Target, a bacterial dTDP-glucose 4,6-dehydratase: MSLTHLNATPANPDKTVILGAGFVGAATARHLTAAGADCTALSSKDLDLLADGAADKLAGHLTPQTTLVIVSARAPVKNQQMLIENLQMLAPISEALAKVTPAHVVYVSSDAVYKDKDGPLDETSCAEPGSLHGVMHLAREVALADVVGETPFAVVRPSLLYGAGDPHNGYGPNRFRRLSNTGQTITLFGEGEERRDHIHIDDVGTLISRIIRQKSTGVLNITTGEVASFREIAEKANALAGGKSAIEGSPRVGEMPHNGYRPFDASATYAAFPDFKYLSIDEGLAKAQAEADKDGN

Starting binder, a 72-residue miniprotein: SIEEIQDLFRRLDELEDDDDDDDDDDLVLFEDLRSELKGYARELAEKGVIDVPPNVSDNQLIQALEDYLESQ

Here is the predicted structure of the unmutated complex.
């Protein structure tokens, strides 16, 4: 369960293959490349896990010295059909791993696997998801653990990702930054009082890169241990953009997801990586704004 | 209002899935939209505007609300 390192000193694997070239996969590739590691990120256009021949294509990318990072998912999982499709994506992975056993496997899961509770969640907390999205990730964790057998295997469970370059724009720091930069009104569910843990994409990339280079095994939450409300985030994002936007609540008829409060204990990260420090929400939002100004967010 | 509920369904329908990555912005939006739709469905059921069996699932509750709107 606890994350442990097979390499006491970081060492680059011969090759890293990342299934999924979206936000997390691209950040992982950037951080590995910055460490001098050879990596290839594969989008669904490069390798479609639901298409015929996927197993042979994947096996063609693997050697016994390869690290495989599994990021690809059809998300968010909104219904039973999507759940089924996400599990079907494991079939070609299982077949490829039977043909070519890699040196290390890393699965990017989610904090959605945890049962809500009073007080902070940690890696020992009950993995009893209340959503199809959480069920999808937990089922994949268990299924992959069976498939990989004795191959070193790590599972990471990030909290809510944000950062410049995230193509997703639903609700939260990315959307609030983009609305703030154009002076558009930020509308919150309720008064924006939901408090969640938000993880900057560069911290995710750093920790996954370290896990790869230290050939780590076990489970790690990639969670800051800090919560912020969506109202606080909207206010901070707007201030960073020059205070151009109005911030408005909206009436809430339903219950807050997760009872409005979902904190994490980050001790396991600091035990596994004693010199690592998570960005605060202030630091992360400022970083996202600065990068968006340069790259056109 | 009916217009507010229709907007929630429109936003839910506009959520795109992504093959390459988990999507936390869209997950949070999905969770809040579904919670609001459940809230409205429960309100209308209490008022007798929609008829739902006892012990319905969340998906059945939201579907009953959607069926009602399509009949308007």
């Amino acid at each position: 369960m606890s994350l442990t390192h097979l390499n006491a000193t970081p060492a680059n694997p011969d090759k890293t293959v990342i299934l999924g070239a979206g936000f997390v996969g691209a950040a992982t590739a950037r951080h590995l490349t910055a460490a001098g590691a050879d990596c290839t990120a594969l989008s669904s256009k490069d390798l479609d896990l639901l298409a015929d021949g996927a197993a042979d294509k994947l096996a063609g990318h693997l050697t016994p010295q390869t690290t495989l990072v599994i990021v690809s998912a059809r998300a968010p999982v909104k219904n039973q059909q999507m759940l089924i499709e996400n599990l079907q994506m494991l079939a070609p992975i299982s077949e490829a791993l039977a043909k070519v056993t890699p040196a290390h496997v890393v699965y990017v899961s989610s904090d959605a696997v945890y049962k809500d509770k009073d007080g902070p969640l940690d890696e020992t907390s009950c993995a009893e998801p209340g959503s199809l999205h959480g069920v999808m990730h937990l089922a994949r964790e268990v299924a992959l653990a069976d498939v990989v057998g004795e191959t070193p295997f790590a599972v990471v469970r990030p909290s809510l990702l944000y950062g410049a370059g995230d193509p997703h724009n639903g609700y939260g720091p990315n959307r609030f930054r983009r609305l703030s930069n154009t002076g558009q009104t930020i509308t919150l569910f309720g008064e924006g009082e939901e408090r969640r843990d938000h993880i900057h994409i560069d911290d995710v990339g750093t920790l996954i890169s370290r896990i790869i280079r230290q050939k780590s095994t076990g489970v790690l939450n990639i969670t800051t241990g800090e919560v912020a409300s969506f109202r606080e985030i909207a206010e901070k994002a707007n201030a960073l953009a020059g205070g151009k936007s109005a911030i408005e609540g909206s009436p809430r008829v339903g219950e807050m997801p997760h009872n409005g409060y979902r904190p994490f204990d980050a001790s396991a990260t600091y035990a596994a990586f004693p010199d690592f420090k998570y960005l605060s929400i202030d630091e992360g939002l400022a970083k996202a704004q600065a990068e968006a100004d340069k790259d056109g967010n | 209002s009916i217009e507010e509920i229709q907007d929630l369904f429109r936003r839910l329908d506009e959520l795109e899935d992504d093959d390459d990555d988990d999507d936390d912005d869209d997950l949070v939006l999905f969770e809040d939209l579904r919670s609001e739709l459940k809230g409205y469905a429960r309100e209308l059921a209490e008022k007798g505007v929609i008829d739902v069996p006892p012990n319905v699932s969340d998906n059945q509750l939201i579907q009953a609300l959607e069926d009602y709107l399509e009949s308007q």

The site combines target loops around Phe23, Ala75 and His168, a hydrophobic patch at Leu160, Tyr171, Phe189 and Phe230, and charged residues including Arg74, Glu194, Arg196 and Arg252. The binder presents an aspartate-rich loop followed by its second helix. All structures and binding outcomes here come from computer prediction, not experiment. Edited residues always belong to the binder, and the starting design is the current lead.

## Design 1: Lysines in the loop

Q: What follows from serine in place of Asp21 and lysine in place of both Asp25 and Asp26? Asp21 hydrogen-bonds to the backbone of target Phe23 and Val24, Asp25 to target Asn174, and Asp26 to the backbone of target Gly170.

A: The predicted effect is negative. Lys25 forms a salt bridge with target Asp166, but all three edited positions give up those hydrogen bonds, which may outweigh the gain.

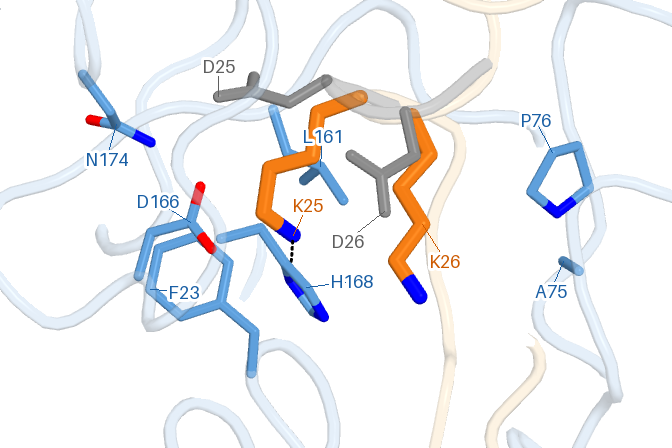
Lysines in place of Asp25 and Asp26 near target Phe23, Asp166 and His168, with old side chains gray, new ones orange and target residues blue. The close-ups each come from a single predicted structure, whose polar contacts are dashed; the description keeps to bonds found in a majority of the models.

## Design 2: Longer side chains

Q: How about arginine in place of Asp21 and methionine in place of Asp26, two residues that bond to the target's backbone?

A: The design is predicted to be neutral, so the current lead stays. Arg21 reaches the backbone of target Val108 and Ser109, while Met26 lies against target Pro76 and His168. New contacts perhaps offset the old.

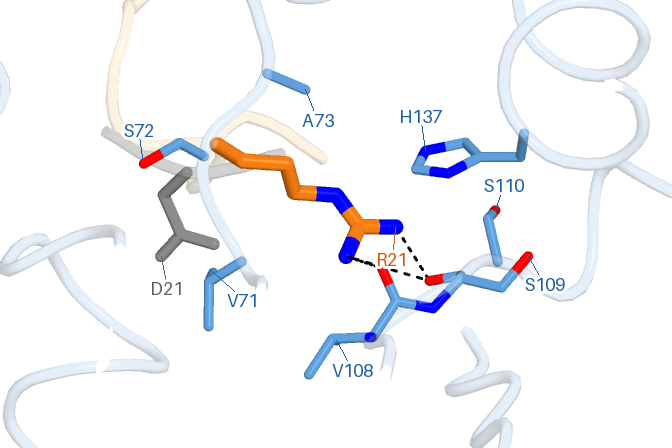
Arginine in place of Asp21, with target Val71, Val108 and Ser109.

## Design 3: Branched residues in the helix

Q: Suppose we put glutamine in place of Asp18, isoleucine in place of Val28 and threonine in place of Phe30? Asp18 bonds to target Ala75 and His168, Val28 sits against target Leu160, Tyr171 and Phe230, and Phe30 rests on target Lys78.

A: It comes out far behind in the prediction. The binder shifts, Gln18 loses the hydrogen bonds, Ile28 trades target Tyr171 for Arg196, and Thr30 moves to target Pro76. Crowding at position 28 is one possible cause.

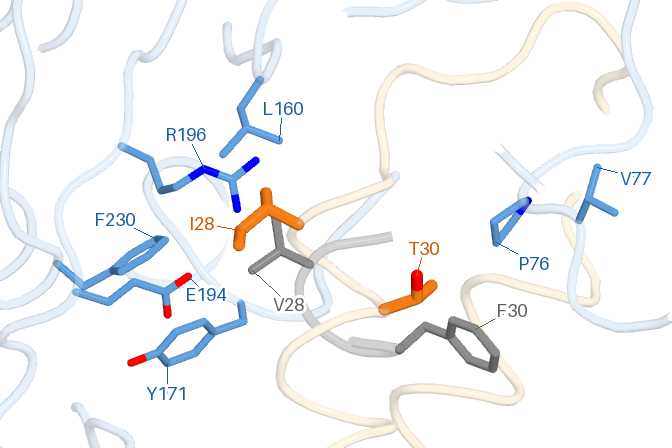
Isoleucine in place of Val28 and threonine in place of Phe30, with target Pro76, Leu160 and Phe230.

## Design 4: Three acids replaced

Q: What about arginine in place of Glu16, threonine in place of Asp19 and histidine in place of Glu36? Glu16 only grazes the target, whereas Asp19 and Glu36 form salt bridges with target Arg74 and Arg252, respectively.

A: This combination is predicted to be deleterious. Arg16 and Thr19 make little contact, and His36 keeps its packing but bonds to the backbone of target Pro251. Losing both salt bridges is a plausible explanation.

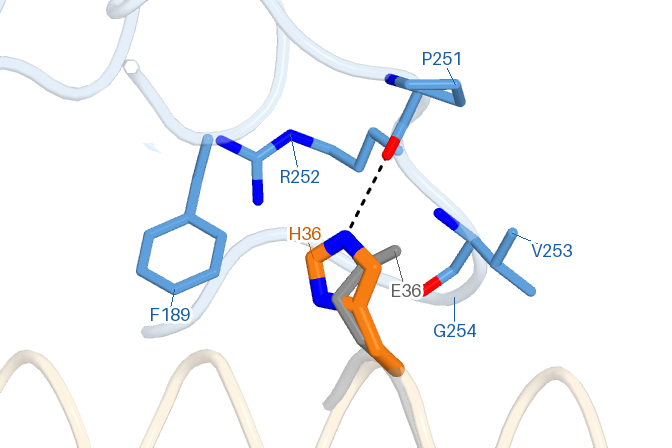
Histidine in place of Glu36, with target Phe189, Pro251 and Arg252.

## Design 5: Loop and helix together

Q: How does the binder fare with valine in place of Asp21, threonine in place of Asp23 and tyrosine in place of Leu33? The old residues touch target Phe23 and Val24, His168, and Phe189, respectively.

A: It falls behind in the prediction. Tyr33 still meets target Phe189, but Val21 and Thr23 merely brush the surface, so the loop probably loses grip.

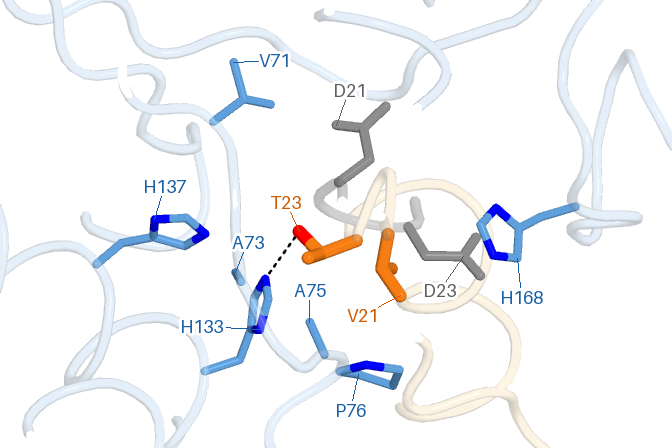
Valine in place of Asp21 and threonine in place of Asp23, with target Ala73, Ala75 and His168.

## Design 6: Two conservative edits

Q: What happens with lysine in place of Arg11, which skims target Phe189, and asparagine in place of Asp21, which holds the backbone of target Phe23 and Val24?

A: The prediction is essentially unchanged. Lys11 has no lasting contact, and Asn21 bonds to target Ala75 and His168. Binder Asp22 takes over the vacated backbone site, suggesting that neighboring aspartates can cover for each other.

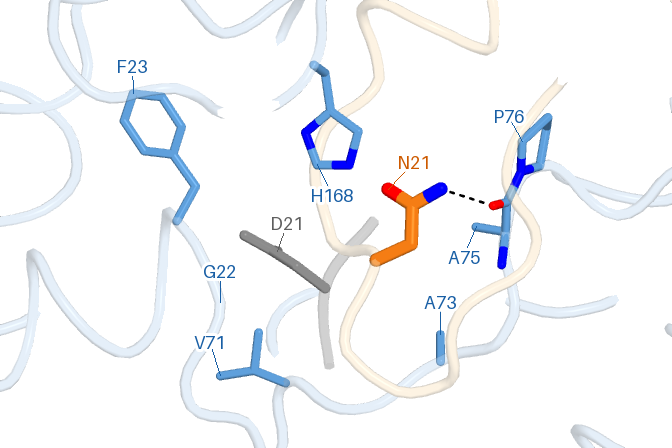
Asparagine in place of Asp21, with target Phe23, Ala75 and His168.

## Design 7: Two tyrosines

Q: What if we put tyrosine in place of both Asp17 and Leu27? Asp17 pairs with target Arg74 and touches Met82, while Leu27 lies on target Pro76 and His133.

A: The predicted effect is neutral. Tyr17 hydrogen-bonds to target Arg74, and Tyr27 keeps the old packing and adds a bond to target Ser131. Both positions seem to have room for a ring without profiting from it.

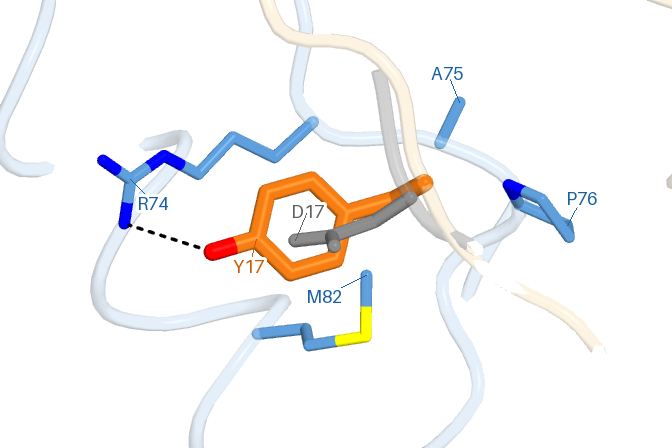
Tyrosine in place of Asp17, with target Arg74, Ala75 and Met82.

## Design 8: Smaller side chains

Q: And alanine in place of Asp17, a partner of target Arg74, with valine in place of Phe30, which leans on target Lys78?

A: This design draws level in the prediction, and the current lead stays. Ala17 and Val30 still touch those partners, so neither this salt bridge nor the aromatic ring appears essential.

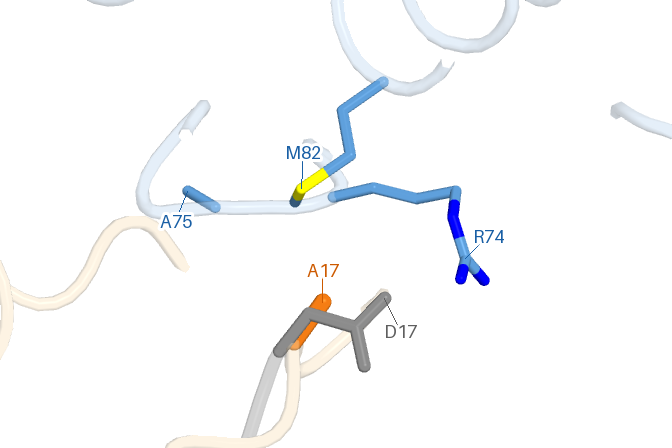
Alanine in place of Asp17, with target Arg74, Ala75 and Met82.

## Design 9: A charge reversal

Q: What comes of asparagine in place of Asp17, arginine in place of Asp19 and isoleucine in place of Leu29? Both aspartates pair with target Arg74, and Leu29 fits against target Gly170, Tyr171 and Phe189.

A: The predicted effect is strongly negative. Asn17 loses contact, and Ile29 leaves target Gly170. Arg19 pairs with target Glu85 but brings positive charge beside Arg74. Replacing both attractions to that arginine with a repulsion probably contributes.

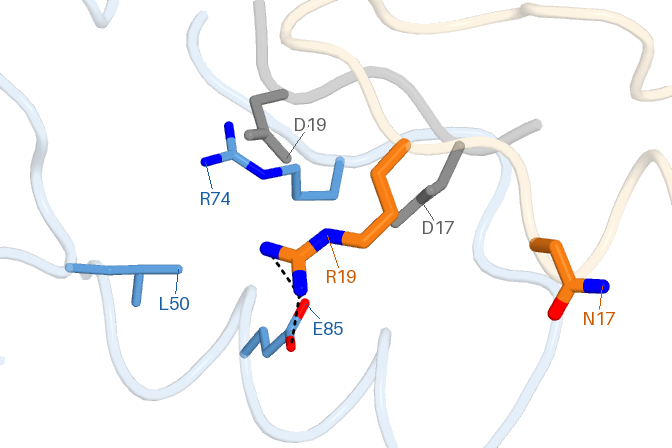
Arginine in place of Asp19 and asparagine in place of Asp17 near target Arg74 and Glu85, with the old binder overlaid on the new pose.

## Design 10: Proline and an amide

Q: Where do proline in place of Asp23 and asparagine in place of Asp32 take us? Asp23 bonds to target His168. Asp32 pairs with target Arg252 but also lies near the negative Glu194.

A: The design comes out ahead in the prediction and becomes the current lead, carrying both edits forward. Pro23 nestles against target Ala75, Pro76 and His168, and may stiffen the loop. Asn32 hydrogen-bonds to both target Glu194 and Arg252, as a neutral amide can both donate and accept. Either edit could be responsible.

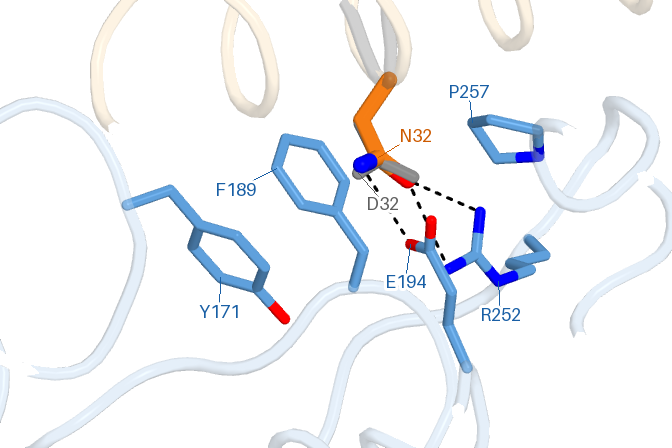
Asparagine in place of Asp32, with target Phe189, Glu194 and Arg252.

## Design 11: One larger, one shorter

Q: What about tryptophan in place of Leu29 and aspartate in place of Glu31? Leu29 touches target Gly170, Tyr171 and Phe189, while Glu31 reaches target Arg196, Pro257 and His258.

A: The pair is predicted to be deleterious. Asp31 retains only target Pro257, apparently being too short for the others. Trp29, like isoleucine earlier, loses target Gly170, hinting that leucine's shape matters.

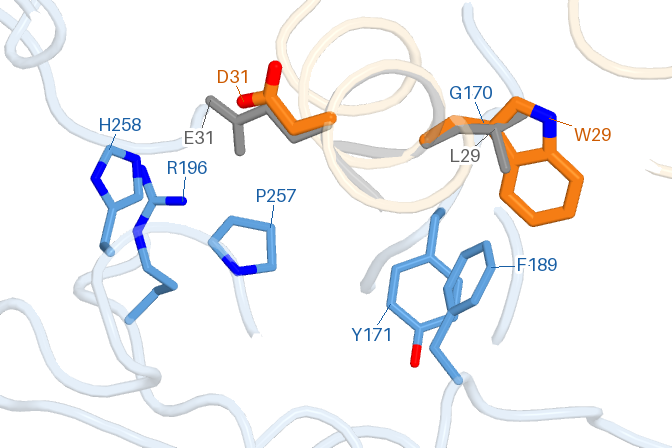
Tryptophan in place of Leu29 and aspartate in place of Glu31, with target Tyr171, Phe189 and Arg196.

## Design 12: An amide and a longer acid

Q: What do we get from glutamine in place of Glu16, which grazes target Pro76, and glutamate in place of Asp20, which contacts target Ser43 and Ser44?

A: The predicted effect is negligible. Gln16 stays peripheral, and Glu20 adds hydrogen bonds to target Ala21 and Ser44. Binder Asp17 loses its salt bridge with target Arg74, however, so gains and losses may cancel.

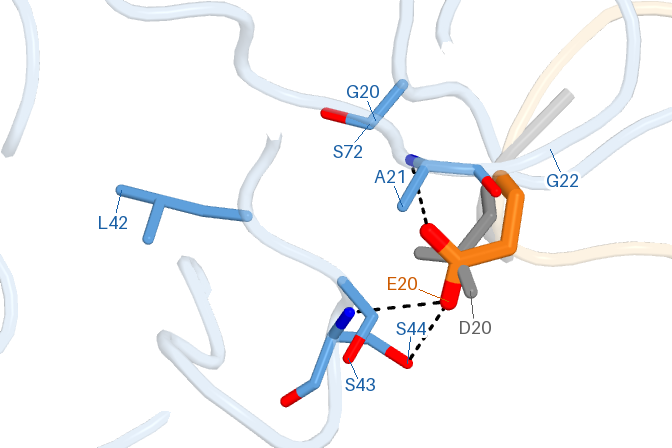
Glutamate in place of Asp20, with target Ala21, Ser43 and Ser44.

## Design 13: Leucine and lysine

Q: What results from leucine in place of Asp22, which bonds to target His133 and His137, and lysine in place of Glu31, which pairs with target Arg196?

A: Together they are predicted to be neutral, leaving the current lead in place. Leu22 finds hydrophobic partners in target Val24, Val108 and Leu161. Lys31 faces a like charge in target Arg196 but keeps Pro257 and His258, so length may matter more than charge here, unless leucine masks a cost.

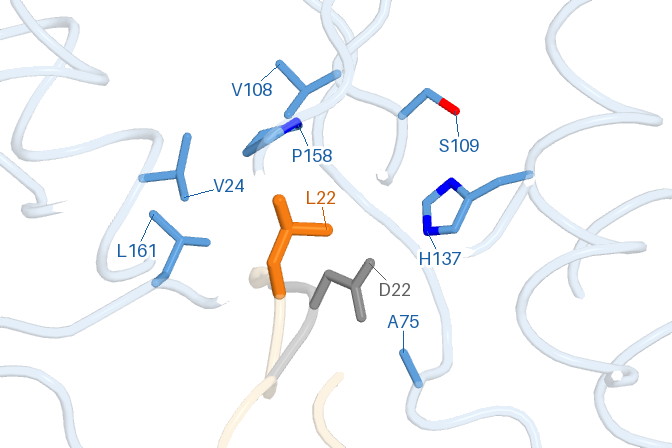
Leucine in place of Asp22, with target Val24, Val108 and Leu161.

## Design 14: Three trims

Q: How about glycine in place of Asp20, serine in place of Asp25 and alanine in place of Val28? Asp20 contacts target Ser43 and Ser44, Asp25 bonds to target Tyr171 and Asn174 near the negative Asp166, and Val28 touches target Leu160, Tyr171 and Phe230.

A: The predicted effect is positive, and all three edits join the current lead. The binder shifts: Gly20 makes a backbone bond with target Ala73, Ser25 touches target Ala75, and Ala28 keeps target Leu160 and Phe230. Less bulk and charge may let the loop settle differently, though no single edit can be credited.

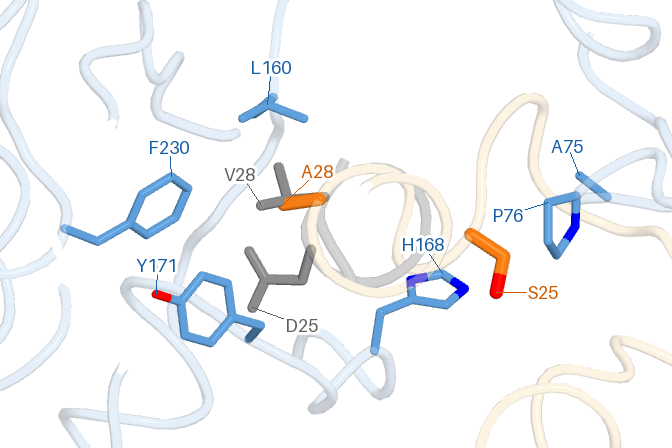
Serine in place of Asp25 and alanine in place of Val28 near target Ala75, Leu160 and Phe230, with the old binder overlaid on the new pose.

## What the target wants

Design 14 is the best overall, ahead of the start in the prediction and with a confidently modelled interface: SIEEIQDLFRRLDELEDDDGDDPDSDLALFENLRSELKGYARELAEKGVIDVPPNVSDNQLIQALEDYLESQ

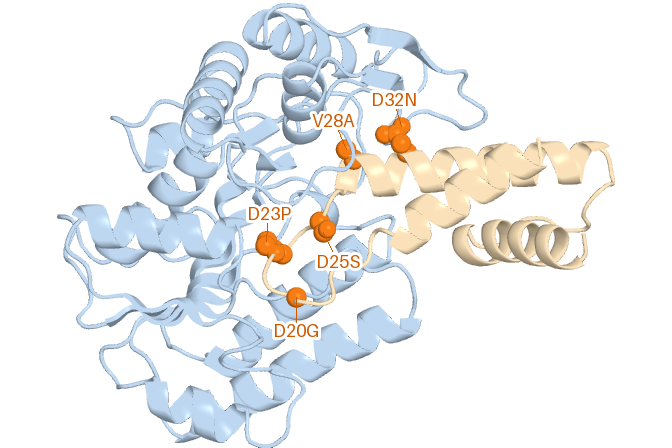
The final complex, with the target pale blue, the binder pale orange and side chains that differ from the start as orange spheres.

In the loop, the predictions favor fewer acids, with binder Gly20, Pro23 and Ser25 among the remaining aspartates. Binder Asp21 holds target Ser44, Asp22 the backbone of target Phe23 and Val24, and Asp24 target Ser110, His133 and His137.

In the helix, they favor a small side chain at 28 against target Leu160 and Phe230, and leucine at 29 against target Tyr171 and Phe189. They also favor a long polar residue at 31 reaching target His258, an amide at 32 between target Glu194 and Arg252, and glutamate at 36 bonding to the backbone of target Val253 and Gly254.

The predictions argue against positive charge beside target Arg74, added bulk at binder positions 28 and 29, shortening Glu31, and replacing Asp19 or Glu36. Because edits always came in groups, each of these preferences remains an inference.